Questions to Ask of a Binder for a GIY-YIG Domain

The target is a GIY-YIG domain-containing protein from Bacteria, and the binder is a 75-residue miniprotein.

Target sequence: MSRNYNFYVYIMASSSGTLYIGVTNSLERRVVEHKNDLIEGFSKQYQCHRLVYYEQYNDIRNAIAREKQMKNWGREKKENLTRTMNPKWVDLSAGWLNLKGIPRLATLARNDTRVG

Starting binder, the first parent: QPMTEEQILDDLLSRIFAIFQDGVDAGLSLETIMRRIRRAIRGVPNADVRKSKDVKELMEYIRDHYPEEAALAAQ

Backbone model:
Amino acid sequence: MSRNYNFYVYIMASSSGTLYIGVTNSLERRVVEHKNDLIEGFSKQYQCHRLVYYEQYNDIRNAIAREKQMKNWGREKKENLTRTMNPKWVDLSAGWLNLKGIPRLATLARNDTRVG
Amino acid sequence: QPMTEEQILDDLLSRIFAIFQDGVDAGLSLETIMRRIRRAIRGVPNADVRKSKDVKELMEYIRDHYPEEAALAAQ
Repeated sequence: MSRNYNFYVYIMASSSGTLYIGVTNSLERRVVEHKNDLIEGFSKQYQCHRLVYYEQYNDIRNAIAREKQMKNWGREKKENLTRTMNPKWVDLSAGWLNLKGIPRLATLARNDTRVG
Repeated sequence: QPMTEEQILDDLLSRIFAIFQDGVDAGLSLETIMRRIRRAIRGVPNADVRKSKDVKELMEYIRDHYPEEAALAAQ
């Protein structure tokens, strides 16, 4: 039995406090896409560039169900959950190096060859 | 040793989501993405898996989320 997929439910935050919730099979790629909007120097739009929370799943159905659950919450509940992992509200992707000019990092532990 | 029906379903759902994400990243239209997904579904010999509620719900999720995902990838 081969389980070659990992799925992530994640929250990006803007400097203005806007929260974006999504599901992806590649957290690094998705985070880079959010950050490219900011790096291009545009001062409006949602600009959700800070990764503040994520959860990993092996079953896409569970990831999607979780995303739907979180999107049904009010803002306070989303923030309360986020602070359980990230009480200082820092960018969890900050150690992912120069994301714009460098290919996807292979050194992050969650992107190793082992699944599950 | 054959995969169980649940394992076949889980693998198909994972492949469907990957086709969606890879297709969005490659700039494919929703129509092209859905055509590729339907081809992957047809390749599964188990009819109960192909017709499952879970497959239908994932395809609906993909249709609902394509505009937002495509906007992110277009940068």

The structures here are computed, and so is every effect: each reflects an interface score from a structure prediction model, with no experimental confirmation.

Begin near the binder's C-terminus, in helix 5, where L72 packs against the target's R30 and H34. What does the substitution L72Y do there?

Prediction: the substitution is harmless, with affinity essentially unchanged, so the parent stays. Y72 keeps H34 but exchanges R30 for the target's Y20. The likely reason is that one modest surface contact replaces another.

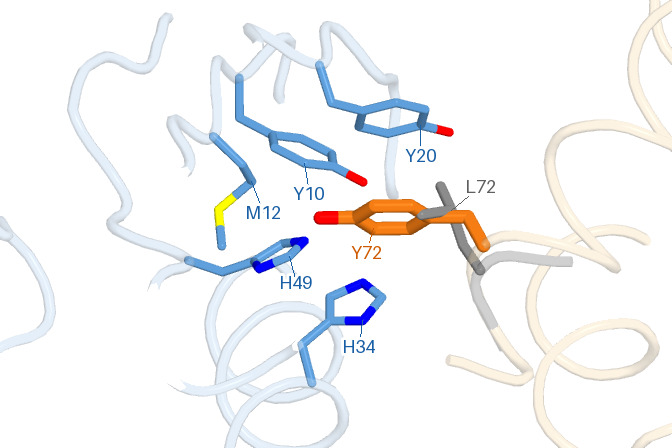
The substitution L72Y, with the old side chain in gray, the new one in orange and the target's Y10, M12, Y20, H34 and H49 in blue. Throughout, dashed lines are the polar contacts of just the one model drawn; the description keeps to bonds found in a majority of the models.

The last binder residue, Q75, only grazes the target's N36 and D37. What if it becomes greasy, as Q75L?

Prediction: no real change in affinity, and the parent stays. L75 now packs on the target's E40 and F42, yet this gains nothing noticeable, perhaps because a chain end is too mobile to hold a contact firmly.

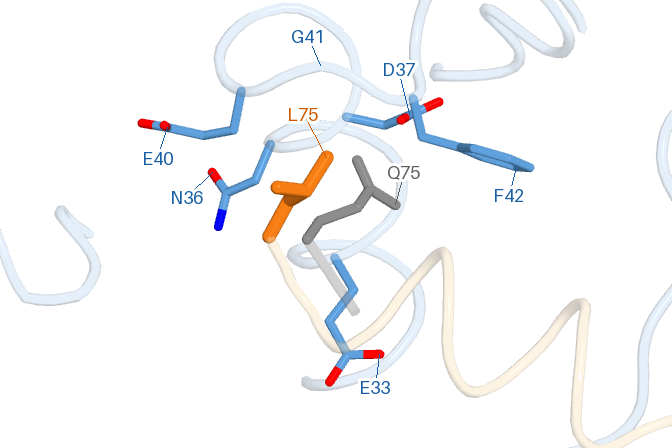
The substitution Q75L near the target's E33, N36, D37, E40, G41 and F42.

Now move to helix 1. F17 lies against the target's F7, V23, T24, N25 and I60, while E69, in helix 5, forms a salt bridge with the target's R30. How does the complex respond to F17M and E69D together?

Prediction: the pair is expected to reduce affinity greatly, and neither substitution is kept. M17 retains only F7 and I60, D69 loses R30 and merely brushes E40, and the binder shifts, costing Q21 its hydrogen bonds to T24 and R30. Methionine lacks the broad aromatic face of phenylalanine, which may matter here, but the pair cannot be separated.

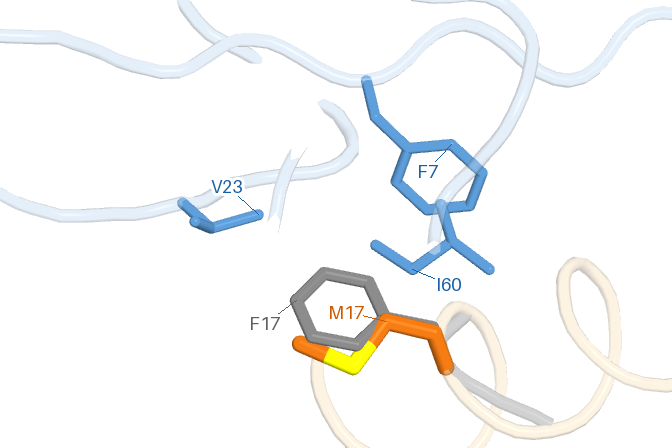
The substitution F17M beside the target's F7, V23 and I60.

Consider four substitutions at once: E6K, L13I, F17Y and Y61D. In the parent, E6 pairs with the target's R61 despite having D59 nearby, L13 packs on R61, F17 fills its five-residue site, and Y61, in helix 4, packs on I64 and E67 and hydrogen-bonds to E67. Does the interface survive?

Prediction: the set is strongly destabilizing, and the parent stays. The model gives no placement reliable enough to read contacts from, so they cannot explain the result. Placing K6's positive charge near R61 is one plausible problem among four changes.

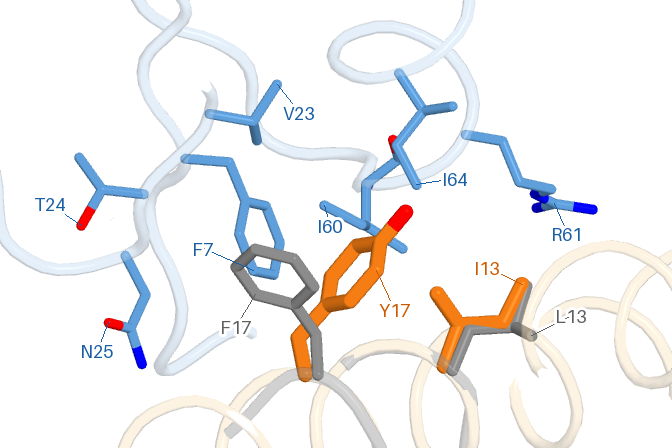
The substitutions F17Y and L13I near the target's F7, V23, T24, N25, I60, R61 and I64.

Return to the chain end, where Q75 has only its slight touch on N36 and D37. Would a positive charge, Q75R, find a partner?

Prediction: it finds one, but predicted affinity is level with the parent's, which stays. R75 forms a salt bridge with the target's E40. An exposed salt bridge often contributes little, since water already satisfies both charges.

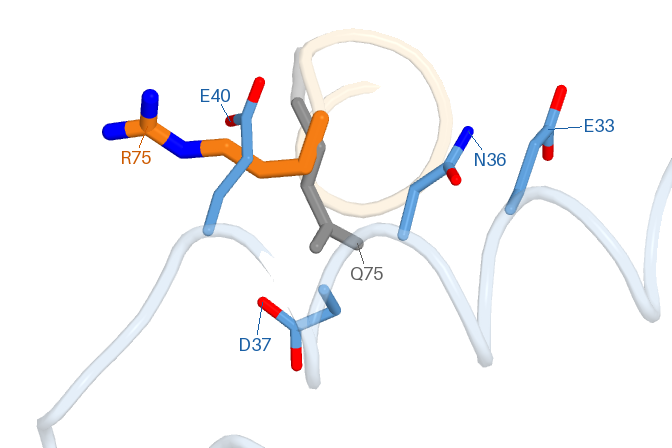
The substitution Q75R near the target's E33, N36, D37 and E40.

In helix 1, L9 has just a light touch on the target's R61. What follows from making it polar, as L9N?

Prediction: the design is expected to bind more weakly, by a plain margin, and L9 stays. N9 touches R61 just as lightly, and D10 even gains a salt bridge with R61, while S14 loses F7 and E68 loses its hydrogen bond to Y20. Those indirect losses may contribute, but the contacts at position 9 itself do not explain the drop.

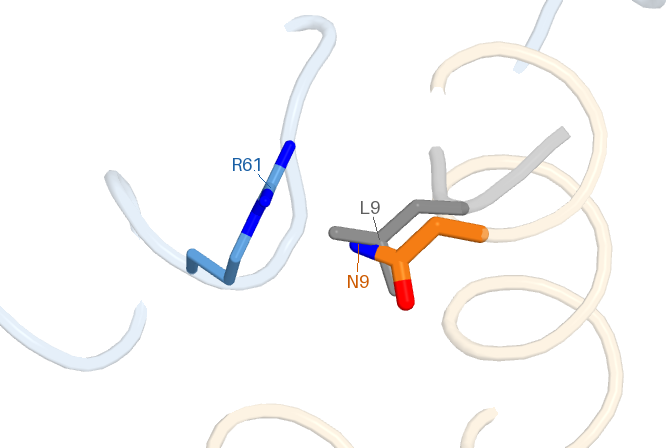
The substitution L9N beside the target's R61.

One residue along, D10 sits close to the target's D59, negative facing negative. What does the neutral D10Q do?

Prediction: it is expected to enhance affinity, and the parent now carries Q10. The new side chain hydrogen-bonds to the backbone of the target's N58 and packs on D59. Relief of the repulsion between like charges is the likely reason.

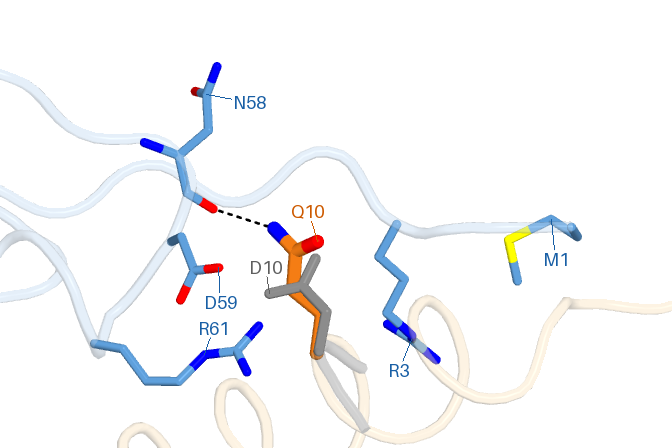
The substitution D10Q near the target's M1, R3, N58, D59 and R61.

How large an aromatic residue can position 17 hold? Take F17W together with R15H, where R15 only brushes the target's Y5 and F17 still covers F7, V23, T24, N25 and I60.

Prediction: the pair is harmless but brings no gain, so the parent stays. W17 keeps all of those contacts except T24, and H15 has no lasting one. Tryptophan, also large and aromatic, probably does much the same job as phenylalanine.

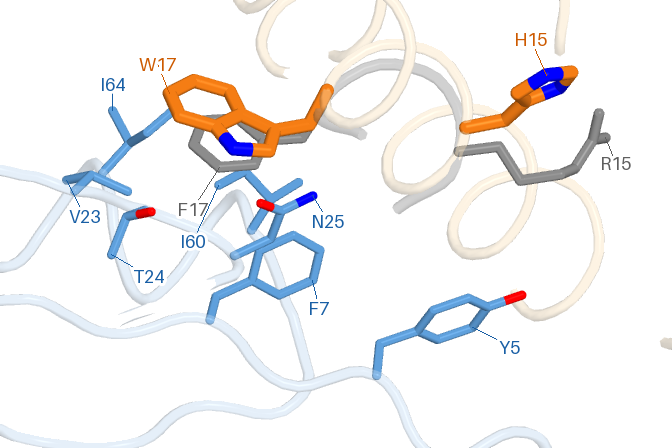
The substitutions F17W and R15H near the target's Y5, F7, V23, T24, N25, I60 and I64.

D25, in helix 1, makes a salt bridge with the target's R29 but lies near the like-charged E33; Q75 lightly touches E40 and G41. Is there anything to gain from D25E with Q75Y?

Prediction: affinity is about the same, and the parent stays. E25 packs on R29 and remains close to E33, while Y75 packs on D37 and E40. Glutamate keeps the negative charge, so the unfavorable neighbor is probably still felt.

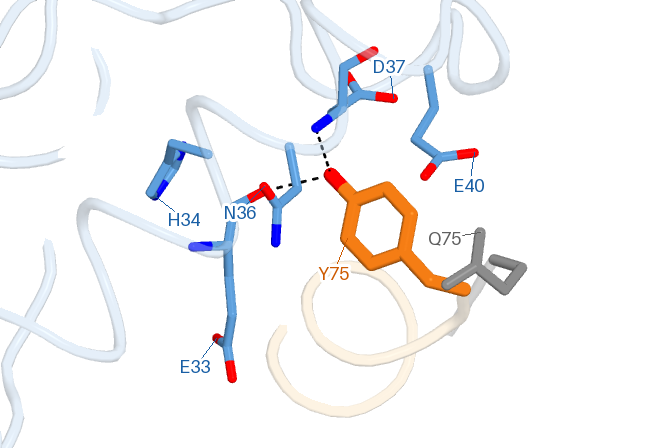
The substitution Q75Y near the target's E33, H34, N36, D37 and E40.

Q21 hydrogen-bonds to the target's T24 and R30 and packs on T24 and N25. E69 has its salt bridge with R30. What if both are altered, as Q21M and E69D?

Prediction: the pair is expected to stabilize the complex, and both substitutions join Q10 in the parent. M21 keeps the packing without the hydrogen bonds, D69 has no steady contact, and the pose shifts. The contacts listed are mostly losses, so they do not explain the gain; methionine's greasier surface may help, but the credit cannot be divided.

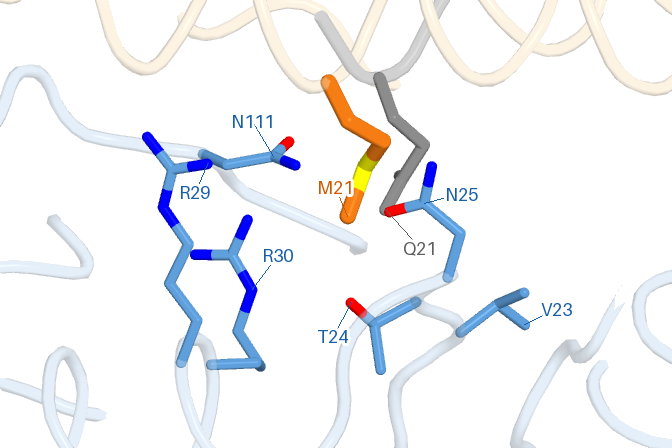
The substitution Q21M near the target's V23, T24, N25, R29, R30 and N111.

Next come Q10H, D11Y, D25N and D54Q. Q10 holds N58 and D59; D11 packs on and salt-bridges R3 and hydrogen-bonds to Y5; D25 pairs with R29 and R30; D54, in helix 4, packs on and pairs with R61. Can the interface spare three aspartates?

Prediction: this design is far more weakly bound, and the parent stays. H10 keeps its contacts, but Y11 moves to the target's M1, and N25 and Q54 barely reach their old arginines. Losing several negative charges opposite arginines is a reasonable explanation, though not proof that each one matters.

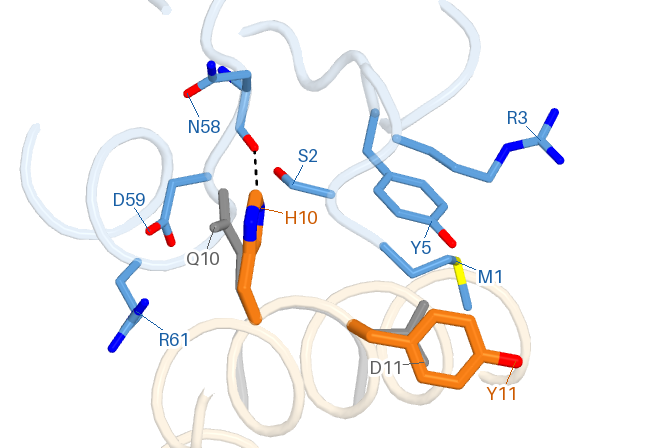
The substitutions Q10H and D11Y near the target's M1, S2, R3, Y5, N58, D59 and R61.

Suppose position 21 goes back to glutamine, M21Q, alongside Q7E, V24A and Y66G. M21 packs on T24 and N25, Q7 grazes M1, and V24 and Y66 have no steady target contact. Where does that leave the design?

Prediction: close to the parent, which stays. Q21 recovers its hydrogen bonds to T24 and R30, while Q10 loses D59 and S14 loses F7 as the pose shifts. Gains and losses may roughly cancel.

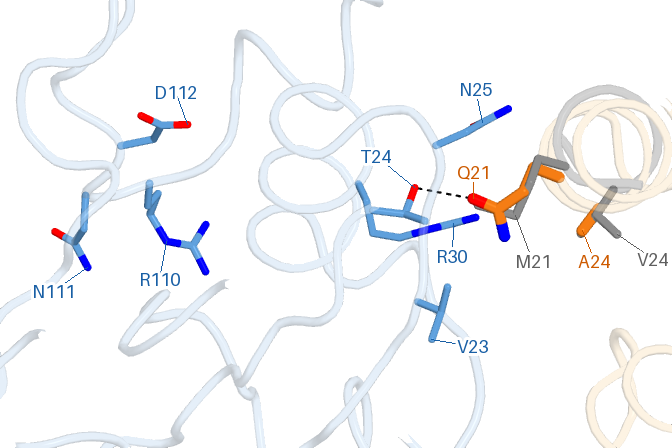
The substitutions M21Q and V24A near the target's V23, T24, N25, R30, R110, N111 and D112.

Y61 packs on the target's I64 and E67 and hydrogen-bonds to E67. Could a lysine serve instead? The design combines Y61K with D64G, H65S and Y66F; H65 grazes E67 and K71, and the other two touch nothing steadily.

Prediction: the combination is harmful, plainly though not drastically, and the parent stays. K61 gains a salt bridge with E67 and still packs on I64, but S65 loses its light contacts. Lysine has charge but no aromatic ring, a possible reason that the bundle leaves unproven.

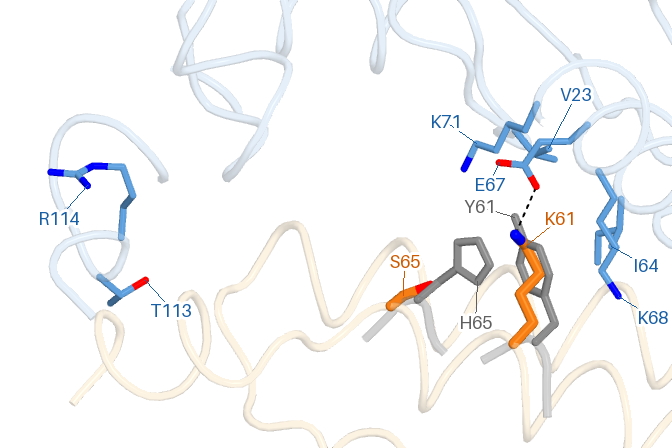
The substitutions Y61K and H65S near the target's V23, I64, E67, K68, K71, T113 and R114.

What do Q7E and Y66G do by themselves, given that Q7 only grazes M1 and Y66 has no steady contact?

Prediction: next to nothing, and the parent stays. E7 still grazes M1, G66 touches nothing, and S14 loses F7 in a shifted pose. Both sites probably lie too far out of the interface to matter much.

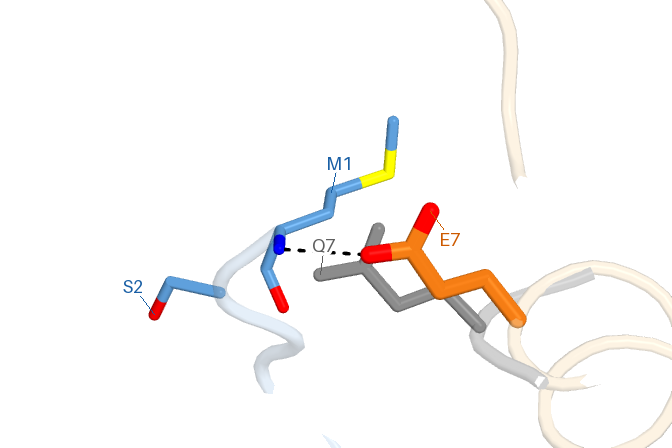
The substitution Q7E near the target's M1 and S2.

Now try negative charge at position 61, Y61E, with Q7M, D11E and Y66A. Y61 has I64 and E67, D11 has R3 and Y5, Q7 grazes M1, and Y66 is idle. What is the effect?

Prediction: strongly destabilizing, and the parent stays. E61 turns to K68 with a salt bridge and keeps I64, but its hydrogen bond to E67 is gone; E11 merely brushes Y5. A negative side chain beside E67 is a likely liability, though four changes share the blame.

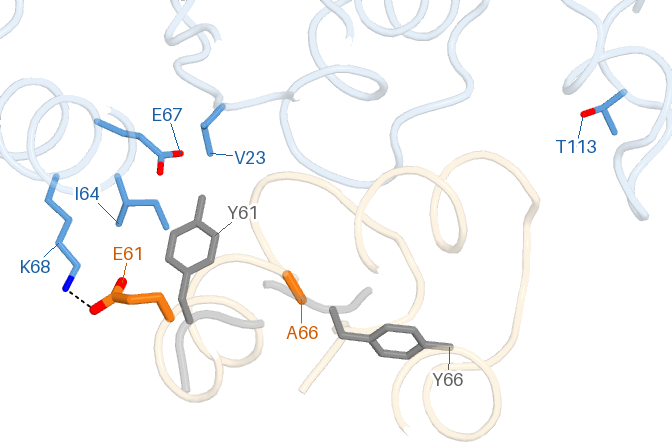
The substitutions Y61E and Y66A near the target's V23, I64, E67, K68 and T113.

Finally, combine Q7E and Y66G with D11L and D25S. D11 has its salt bridge with R3 and hydrogen bond to Y5; D25 pairs with R29 and R30 but crowds E33. Q7 and Y66 remain marginal. Which way does this go?

Prediction: the design is expected to bind more tightly, and all four substitutions are kept. L11 packs on Y5, and S25 packs on R29 and hydrogen-bonds to R29 and E33, although Q10 loses D59 and S14 loses F7. Since Q7E and Y66G alone change little, the gain probably involves D11L, D25S or both; removing the like charge beside E33 is one plausible cause.

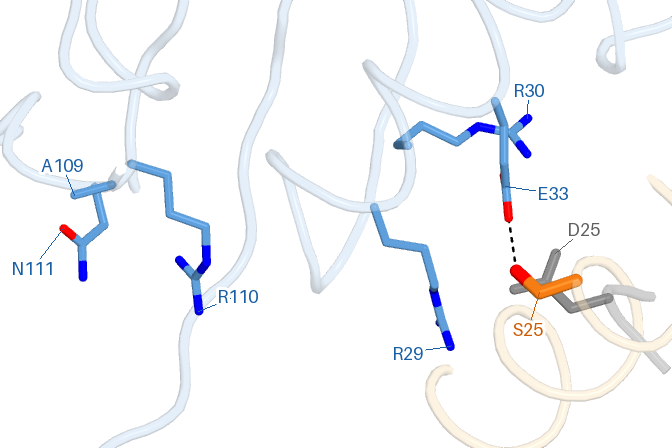
The substitution D25S near the target's R29, R30, E33, A109, R110 and N111.

This last design is the overall best, with predicted affinity far higher than the starting binder's. It carries Q7E, D10Q, D11L, Q21M, D25S, Y66G and E69D.

Final binder: QPMTEEEILQLLLSRIFAIFMDGVSAGLSLETIMRRIRRAIRGVPNADVRKSKDVKELMEYIRDHGPEDAALAAQ

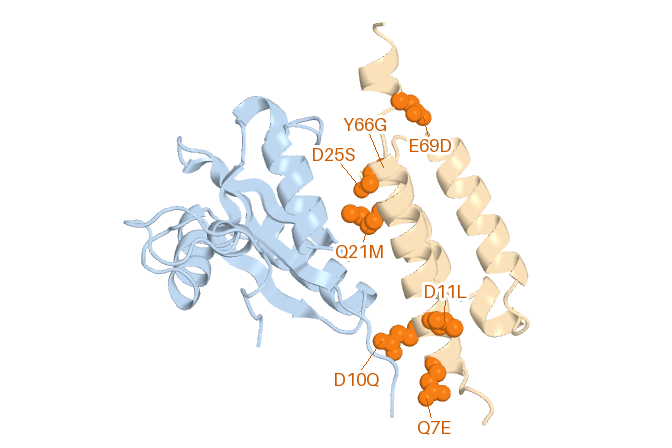
The whole final complex, with the target in pale blue, the binder in pale orange and the side chains that differ from the start as orange spheres.

What, then, does this target want from a binder? The predictions favor a large aromatic residue at position 17, set against the target's F7, V23, N25 and I60: F and W score alike, while M and Y appear only in much weaker combinations. They favor keeping Y61 against I64 and E67, since D, K and E there all come in weaker designs, never tested alone. Near the target's acidic residues, neutral side chains look better: Q10 by D59, on clear evidence, and S25 by E33, more tentatively. Opposite R61, the acids E6 and D54 are worth keeping, though their replacements were tested only in bundles. L11 and M21 suggest that greasy contact can stand in for polar bonds, but M21 is uncertain, because a design with glutamine back in place does about as well. Keep L9, even though its contacts do not say why. Expect little from positions 72 and 75, where new contacts bring no predicted gain. Above all, avoid placing like charges together, and do not count contacts as if each were worth the same.